Mutating a minibinder against a bacterial cupin barrel

The binder covers a largely hydrophobic patch of β-strands, with acidic residues along its rim, on the target, a bacterial cupin 2 conserved barrel domain-containing protein. The structures are models, and every effect on binding is computed from them rather than measured.

Target sequence: MEENYQPPQQVEKGPGMTWRRHESGDFIDWHIAPRKQYLITLSGQVEIGLGDGTVFTLGAGDAMLAEDLTGQGHTTKAVGPEPRISVAIPVE

Starting binder, 86 residues: QLSPEQLRALVRAAARLFARGRFYALTERGRMRPLPFDRSEVEAIRRGGSSFPSSLANRIIRELYEILRRNLGDEELAEIVDRAFQ

The two are predicted to dock like this:
């Protein structure tokens, strides 16, 4: 079973990477990463919610390697005055 | 191939990463772990070193550098990286 919830999002594809846009306030409920990938926030901010209740905020120029391919996964919420623009670059 | 807007956004993000190096891993156990950042390894990549980076943070930087190199001329890339290290 790949994912328990398919979050709504705006996706724009490019060479060897996936471009994403989320308007401020957009929330993606619990989900796992679709594959091991680098996630780089280009503008805006995102709150990553974790299973232990902590929330981690990433902004422009922050990079995250997503390895949560099974289990509960995480939540995401675009925050701040600007939309979140990010890129996903698969590993392997 | 990247649009000019996509390339500009990626250049700006890469410059910030090269300068500050804020890197994280969201692990299989669902934990957020900061990745060590070693500027001496980044300097080696900047000077055109060919060795594999020793950390996950430097691997991300290497991947971004290679993407930018394929989309920019070597001189243009070097200028962007040099500004990030000032």
């Amino acid at each position: 079973m790949e994912e328990n919830y398919q979050p709504p999002q705006q996706v724009e594809k490019g060479p060897g990477m996936t471009w994403r846009r989320h308007e401020s306030g957009d929330f993606i409920d619990w989900h796992i990463a679709p594959r091991k990938q680098y996630l780089i926030t280009l503008s805006g901010q995102v709150e990553i919610g974790l299973g232990d209740g902590t929330v981690f905020t990433l902004g422009a120029g922050d990079a995250m390697l997503a390895e949560d391919l099974t289990g509960q996964g995480h939540t995401t919420k675009a925050v701040g005055p600007e939309p979140r623009i990010s890129v996903a670059i698969p590993v392997e | 191939q990247l649009s000019p807007e996509q390339l500009r956004a990626l250049v700006r993000a890469a410059a910030r990463l090269f300068a500050r190096g804020r890197f994280y891993a969201l692990t299989e156990r669902g934990r957020m772990r900061p990745l060590p950042f070693d500027r001496s390894e980044v300097e080696a990549i900047r000077r055109g070193g060919s060795s594999f980076p020793s950390s996950l943070a430097n691997r991300i930087i290497r991947e971004l550098y290679e993407i930018l190199r394929r989309n920019l001329g070597d001189e243009e890339l070097a200028e962007i990286v040099d500004r990030a290290f000032q």

The binder's first strand pairs with the target's backbone around Ala63 and Leu65, while its first and third helices cover the neighbouring surface. Each variant is compared with the parent, the best design so far. Mutations are always in the binder, and target residues are marked as such.

Problem. Sort the variant Q1L, F23E, L26F, I60L into one of three predicted bins: stronger binder, weaker binder, or no change.

Solution. Much weaker, by prediction. In the first strand, Glu23 nearly loses the contact Phe23 makes with target Ala63, plausibly because a charge suits that nonpolar spot poorly. Phe26 reaches target Ile48, Leu50 and Phe56, but Met32 loses target Ile48 and Met64, suggesting crowding. Leu60 adds target Ile40, and position 1 remains peripheral.

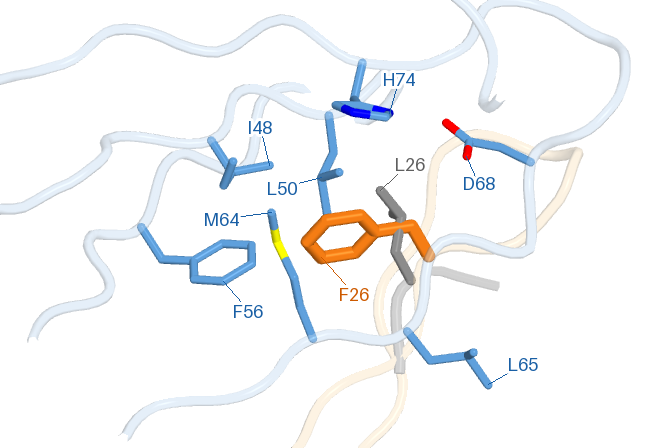
L26F near target Ile48, Leu50, Phe56 and Met64, with the old side chain gray, the new one orange and target residues blue. Dashes in these pictures mark polar contacts in a single prediction; only those that persist from model to model count as bonds in the text.

Problem. Is the Y24F, L26D, E28N, M32V variant predicted to bind less or more avidly than the parent?

Solution. Less avidly, in the model. Asp26 hydrogen-bonds to target His74 but puts a negative charge beside target Asp68, a likely repulsion that leucine avoids. Phe24 adds target Phe56, Asn28 bonds to the target's loop backbone, and Val32 trades target Ile48 for Leu50.

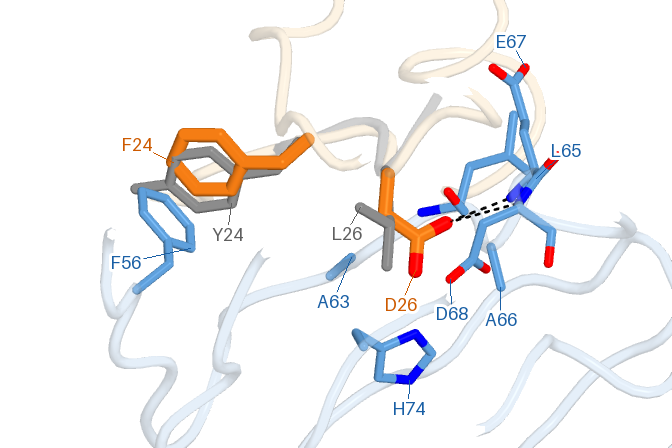
L26D and Y24F with target Phe56, Asp68 and His74.

Problem. I only have budget for variants predicted to improve binding. Does A9L, L10E, L64F qualify?

Solution. It doesn't; computed binding goes down. In the first helix, Leu9 loses alanine's contact with target Leu42, and Glu10 brings a charge to the edge of that greasy residue. Phe64, in the third helix, now meets target Leu42. The binder also repositions, which obscures individual effects.

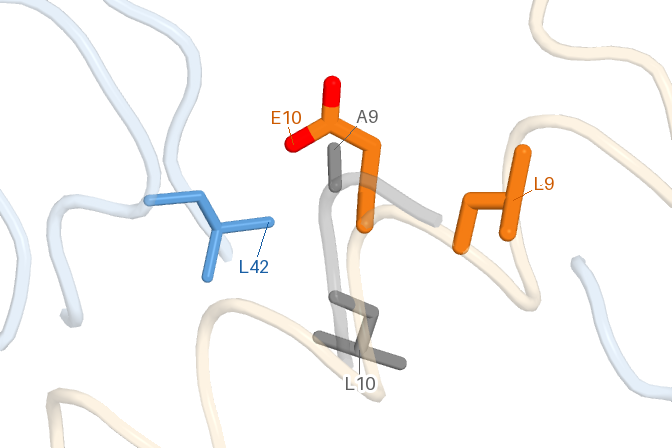
L10E and A9L near target Leu42, with the old binder laid onto the new pose.

Problem. Would A13L with I60N hurt the binder's modelled grip?

Solution. Yes, it is predicted to weaken binding. Leu13 extends from target Leu42 to Ile40, but Leu2 and Leu17 lose contacts. In the third helix, Asn60 has only a backbone hydrogen bond to target Tyr38, where isoleucine rests against that residue. Losing this nonpolar cover may be costly.

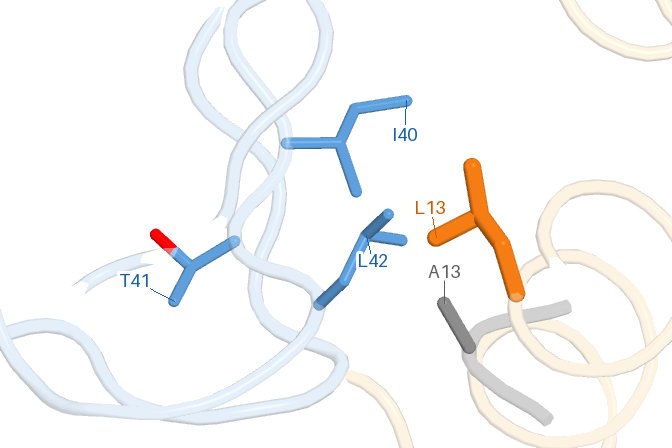
A13L with target Ile40, Thr41 and Leu42.

Problem. Tighter or looser predicted binding after L17S, Y24W, G30Y, I60Y?

Solution. Far looser, in the model. Little Ser17 keeps target Gly61 but loses Asp62 and Ala63. Trp24 adds target Phe56, Tyr30 reaches the target loop around Thr70, and Tyr60 spreads across target Lys36, Tyr38, Leu65 and Val91. The binder settles differently, so the bigger rings may be displacing it despite their new contacts.

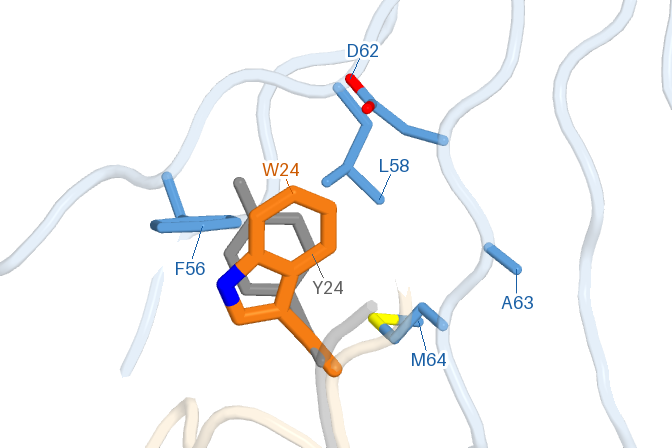
Y24W with target Phe56, Leu58 and Met64.

Problem. Would E28K, E63P, L64R be expected to make the binder better?

Solution. Probably not; it looks worse. Lys28, in a loop, meets target Glu67, a sensible charge pairing. However, Pro63 may distort the third helix, where Arg64 takes up contact with target Met17 and Ile67 loses it.

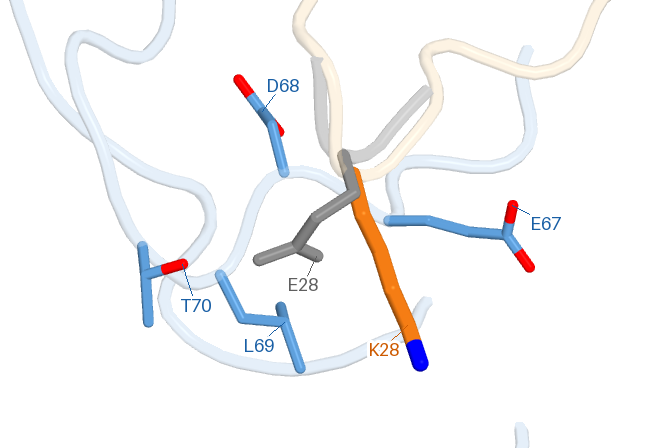
E28K beside target Glu67, Asp68 and Thr70.

Problem. Sort L10R, F23L, A25N by predicted binding: stronger, weaker, or unchanged.

Solution. Much weaker, as computed. Leu23 adds target Tyr38, and Asn25 hydrogen-bonds to target Glu67 and the Leu65 backbone. But Arg10 leaves the hydrophobic surface that leucine skims, and the binder moves, losing its contacts with target Trp19 and that of Ala13 with target Leu42. Loosening this end plausibly outweighs the strand's gains.

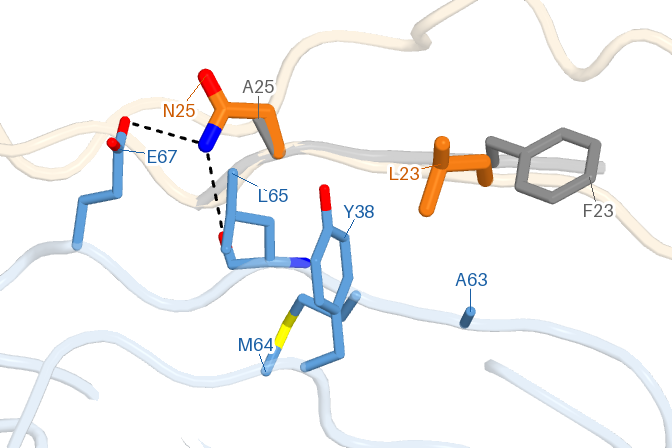
F23L and A25N with target Tyr38, Ala63, Leu65 and Glu67.

Problem. May I ask whether A9L, L10Q, A13V should bind less or more avidly than the parent in the model?

Solution. Less avidly, by prediction. Along the first helix, Leu9 trades target Leu42 for Trp19, Gln10 meets target Met17, and Val13 keeps target Leu42. Leu17 loses target Asp62, but these contacts offer no clear explanation.

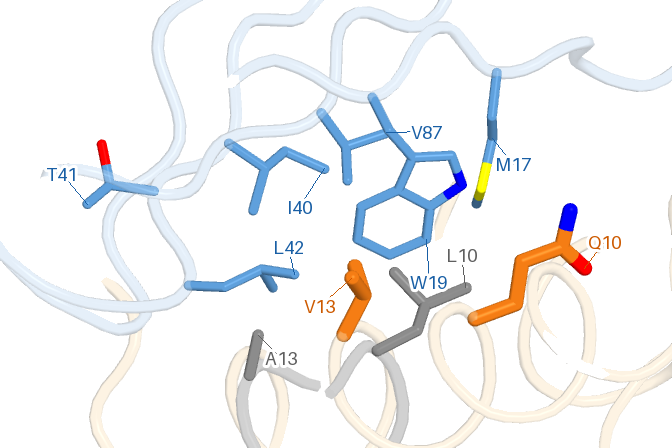
A13V and L10Q with target Met17, Trp19 and Leu42.

Problem. My budget covers only predicted improvements. Does F23M, A25Y, T27D, N71A qualify?

Solution. It qualifies; computed binding goes up. Flexible Met23 touches target Tyr38 and Met64 as well as Ala63. Tyr25 lies against target Leu65 and hydrogen-bonds to Glu67, both of which alanine only grazes. A ring with a polar tip seems suited to this boundary between greasy and acidic surface. Asp27 and Ala71 make little contact. No mutation is tested alone, and all four enter the new parent.

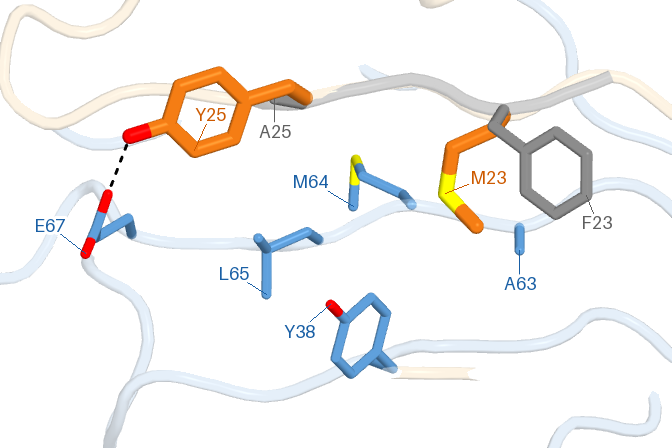
F23M and A25Y with target Tyr38, Ala63, Met64, Leu65 and Glu67.

Problem. Would L26H, D27N, M32K hurt the predicted grip?

Solution. Yes, modelled binding weakens greatly. In the second strand, Lys32 keeps target Phe56 but loses methionine's contacts with Ile48 and Met64. His26 adds target Leu50 and Ala66, and Asn27 meets target Glu67. Placing a charge and a polar ring in this hydrophobic patch is a likely cost.

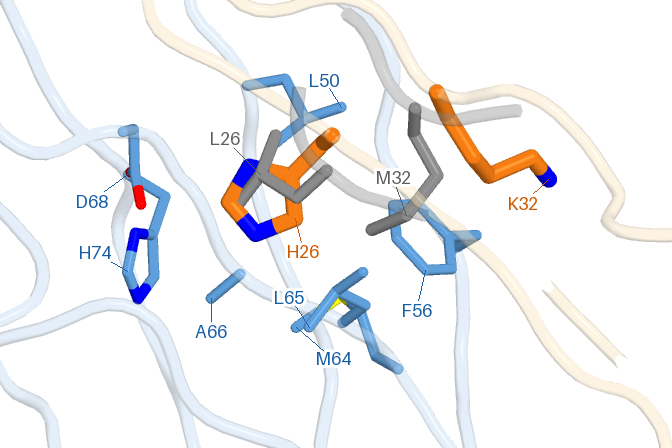
L26H and M32K with target Leu50, Phe56, Met64 and His74.

Problem. Tighter or looser modelled binding after E28P with E41A?

Solution. Looser, by prediction. Pro28 rests against target Glu67 and removes a like-charge pairing, which ought to help. Position 41, in the second helix, is away from the target. Met23 loses target Tyr38 and Ala63, and Ala9 loses target Trp19, but which mutation is responsible is unclear.

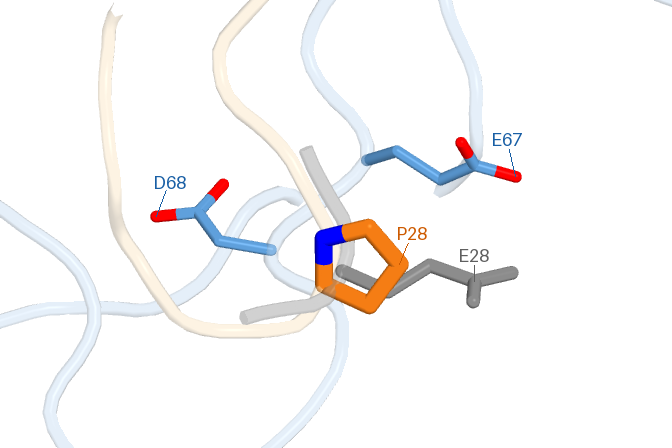
E28P beside target Glu67 and Asp68.

Problem. Would R22A, M23A, Y25A make a better binder in the model?

Solution. Probably not; predicted binding looks worse. Ala22 keeps its backbone bonds but loses arginine's salt bridge to target Asp62. Ala23 and Ala25 merely brush the target, and the hydrogen bond from position 25 to target Glu67 disappears. These side chains together evidently supply something that strand pairing alone cannot.

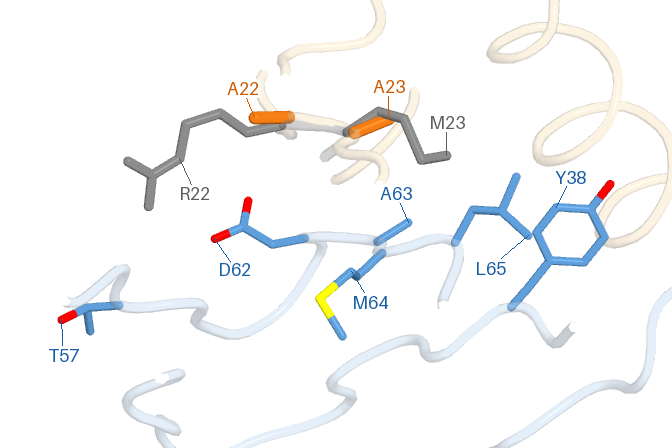
R22A and M23A with target Tyr38, Asp62, Ala63 and Met64.

Problem. Which predicted bin takes Q6R, M23F, Y25V: stronger, weaker, or no change?

Solution. Weaker, as modelled. Arg6 keeps glutamine's contact with target Trp19. Phe23 meets only target Ala63, giving up Tyr38 and Met64, while Val25 still touches target Leu65 and Glu67 but has no hydroxyl for bonding. This again suggests value in Met23, Tyr25 or both.

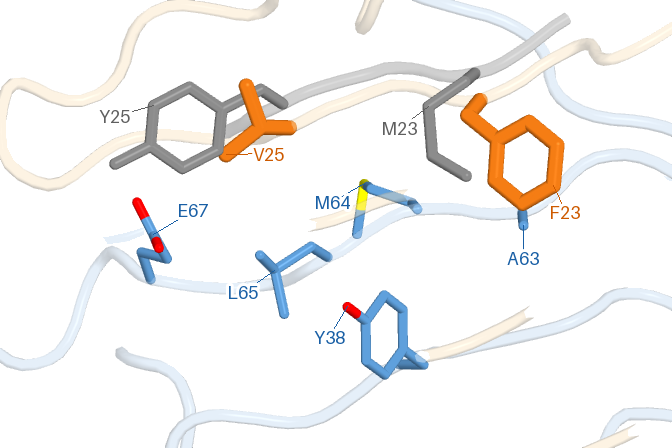
M23F and Y25V with target Tyr38, Ala63, Leu65 and Glu67.

Problem. Is L2M with L26F expected to bind less or more avidly than the parent?

Solution. Less avidly, the model says. Near the binder's N-terminus, Met2 keeps target Trp19 but loses Met17. Phe26 adds target Leu50 and Gly73, while Met23 loses target Tyr38. Phe26 has now appeared in two losing variants, so its ring may fit less well than leucine.

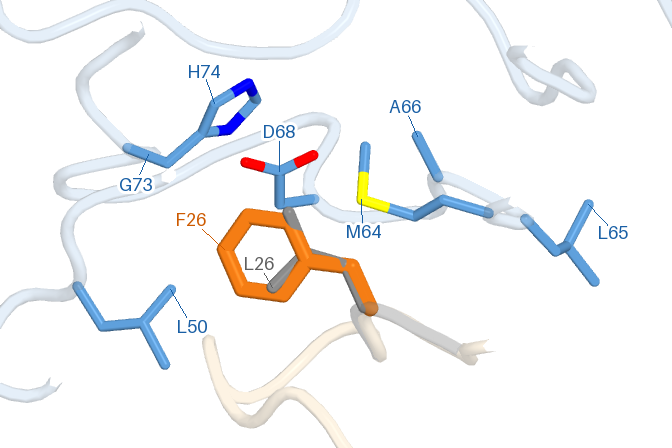
L26F with target Leu50, Met64, Gly73 and His74.

Problem. I can fund only a predicted gain in binding. Does A9E with E28P qualify?

Solution. It qualifies; modelled binding rises. Glu9 hydrogen-bonds to target Trp19, whose ring NH suits a carboxylate, and also touches target Leu42. Pro28 again removes the like charge near target Glu67. Since E28P loses when paired with E41A, Glu9 may drive the gain, or E41A may have masked a benefit from proline. Both A9E and E28P join the parent.

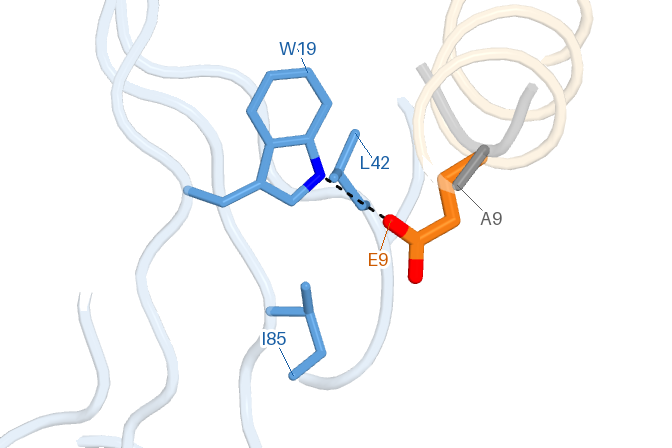
A9E with target Trp19, Leu42 and Ile85.

Problem. Would E9L with G21P hurt the computed grip?

Solution. Yes, predicted binding falls sharply. Leu9 touches target Leu42 and Ile85 but cannot hydrogen-bond to Trp19. Pro21 replaces a flexible glycine just before the first strand, and Arg22 loses a backbone bond to target Asp62, though it gains a salt bridge there. Both the missing bonds and a strained loop could contribute.

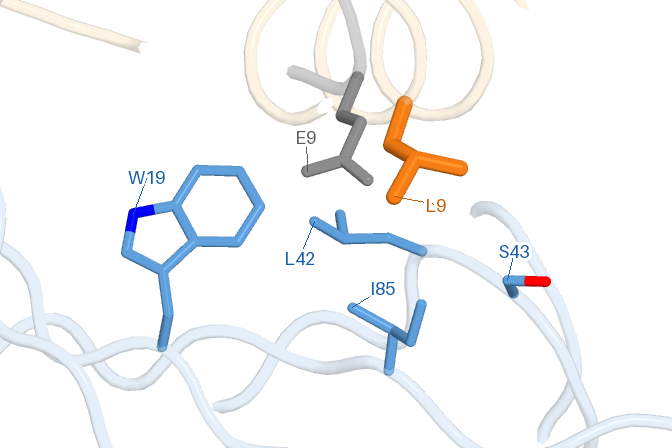
E9L with target Trp19, Leu42 and Ile85.

Problem. Tighter or looser predicted binding after L7R, L17F, I60V?

Solution. Tighter, in the model. Position 7 stays off the target, so arginine may suit its surroundings better than leucine. Phe17 keeps the contact with target Gly61, whose lack of a side chain could leave room for a ring. Val60 stays against target Tyr38 but loses Leu65 and a backbone bond. The contacts do not explain the gain. All three mutations are kept.

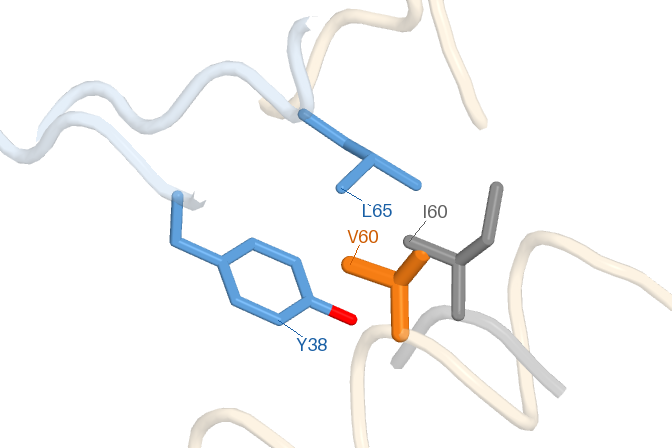
I60V with target Tyr38 and Leu65.

That variant is the best overall, with a confidently modelled interface and far better predicted binding than the start. It carries L7R, A9E, L17F, F23M, A25Y, T27D, E28P, I60V and N71A.

Final binder: QLSPEQRRELVRAAARFFARGRMYYLDPRGRMRPLPFDRSEVEAIRRGGSSFPSSLANRVIRELYEILRRALGDEELAEIVDRAFQ

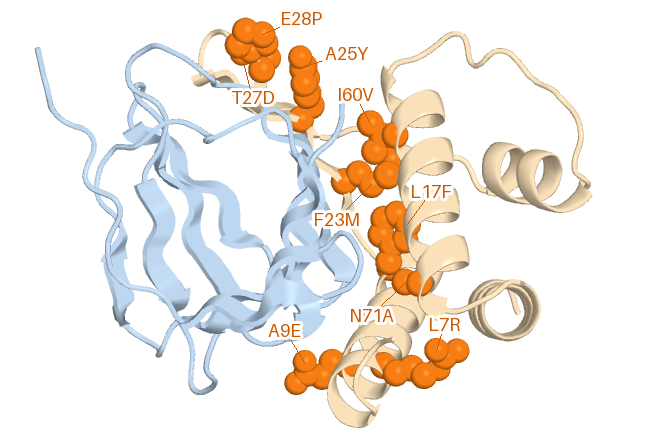
The final complex, with the target pale blue, the binder pale orange and side chains that differ from the start as orange spheres.

The predictions favor a binder strand at positions 22 to 26 paired with the target's backbone at Ala63, Leu65 and Glu67. Along it they favor Arg22 against target Asp62, Tyr24 over target Phe56 and Leu58, and Tyr25 spanning target Leu65 and Glu67. Moderately sized, nonpolar Leu26 and Met32 cover the patch around target Met64, with uncharged Pro28 beside target Glu67.

On the helices, the favored designs place Leu2 and Gln6 at target Trp19, Leu10 at target Met17, small Ala13 at target Leu42 and Phe17 at target Gly61. Compact Val60 joins Glu63, Leu64 and Ile67 around target Tyr38. Glu9 and Met23 arrive in improved variants, although their contacts are not prominent in the final model.

The predictions disfavor variants with acid at 26 beside target Asp68, charge at 10, 23 or 32, leucine at 9, rings at 26 or 60, or proline at 21 or 63. Because these mutations all come in combinations, each warning is an inference. Extra contacts alone are a poor guide to predicted binding, since bulkier side chains often gain them while other parts of the binder lose theirs.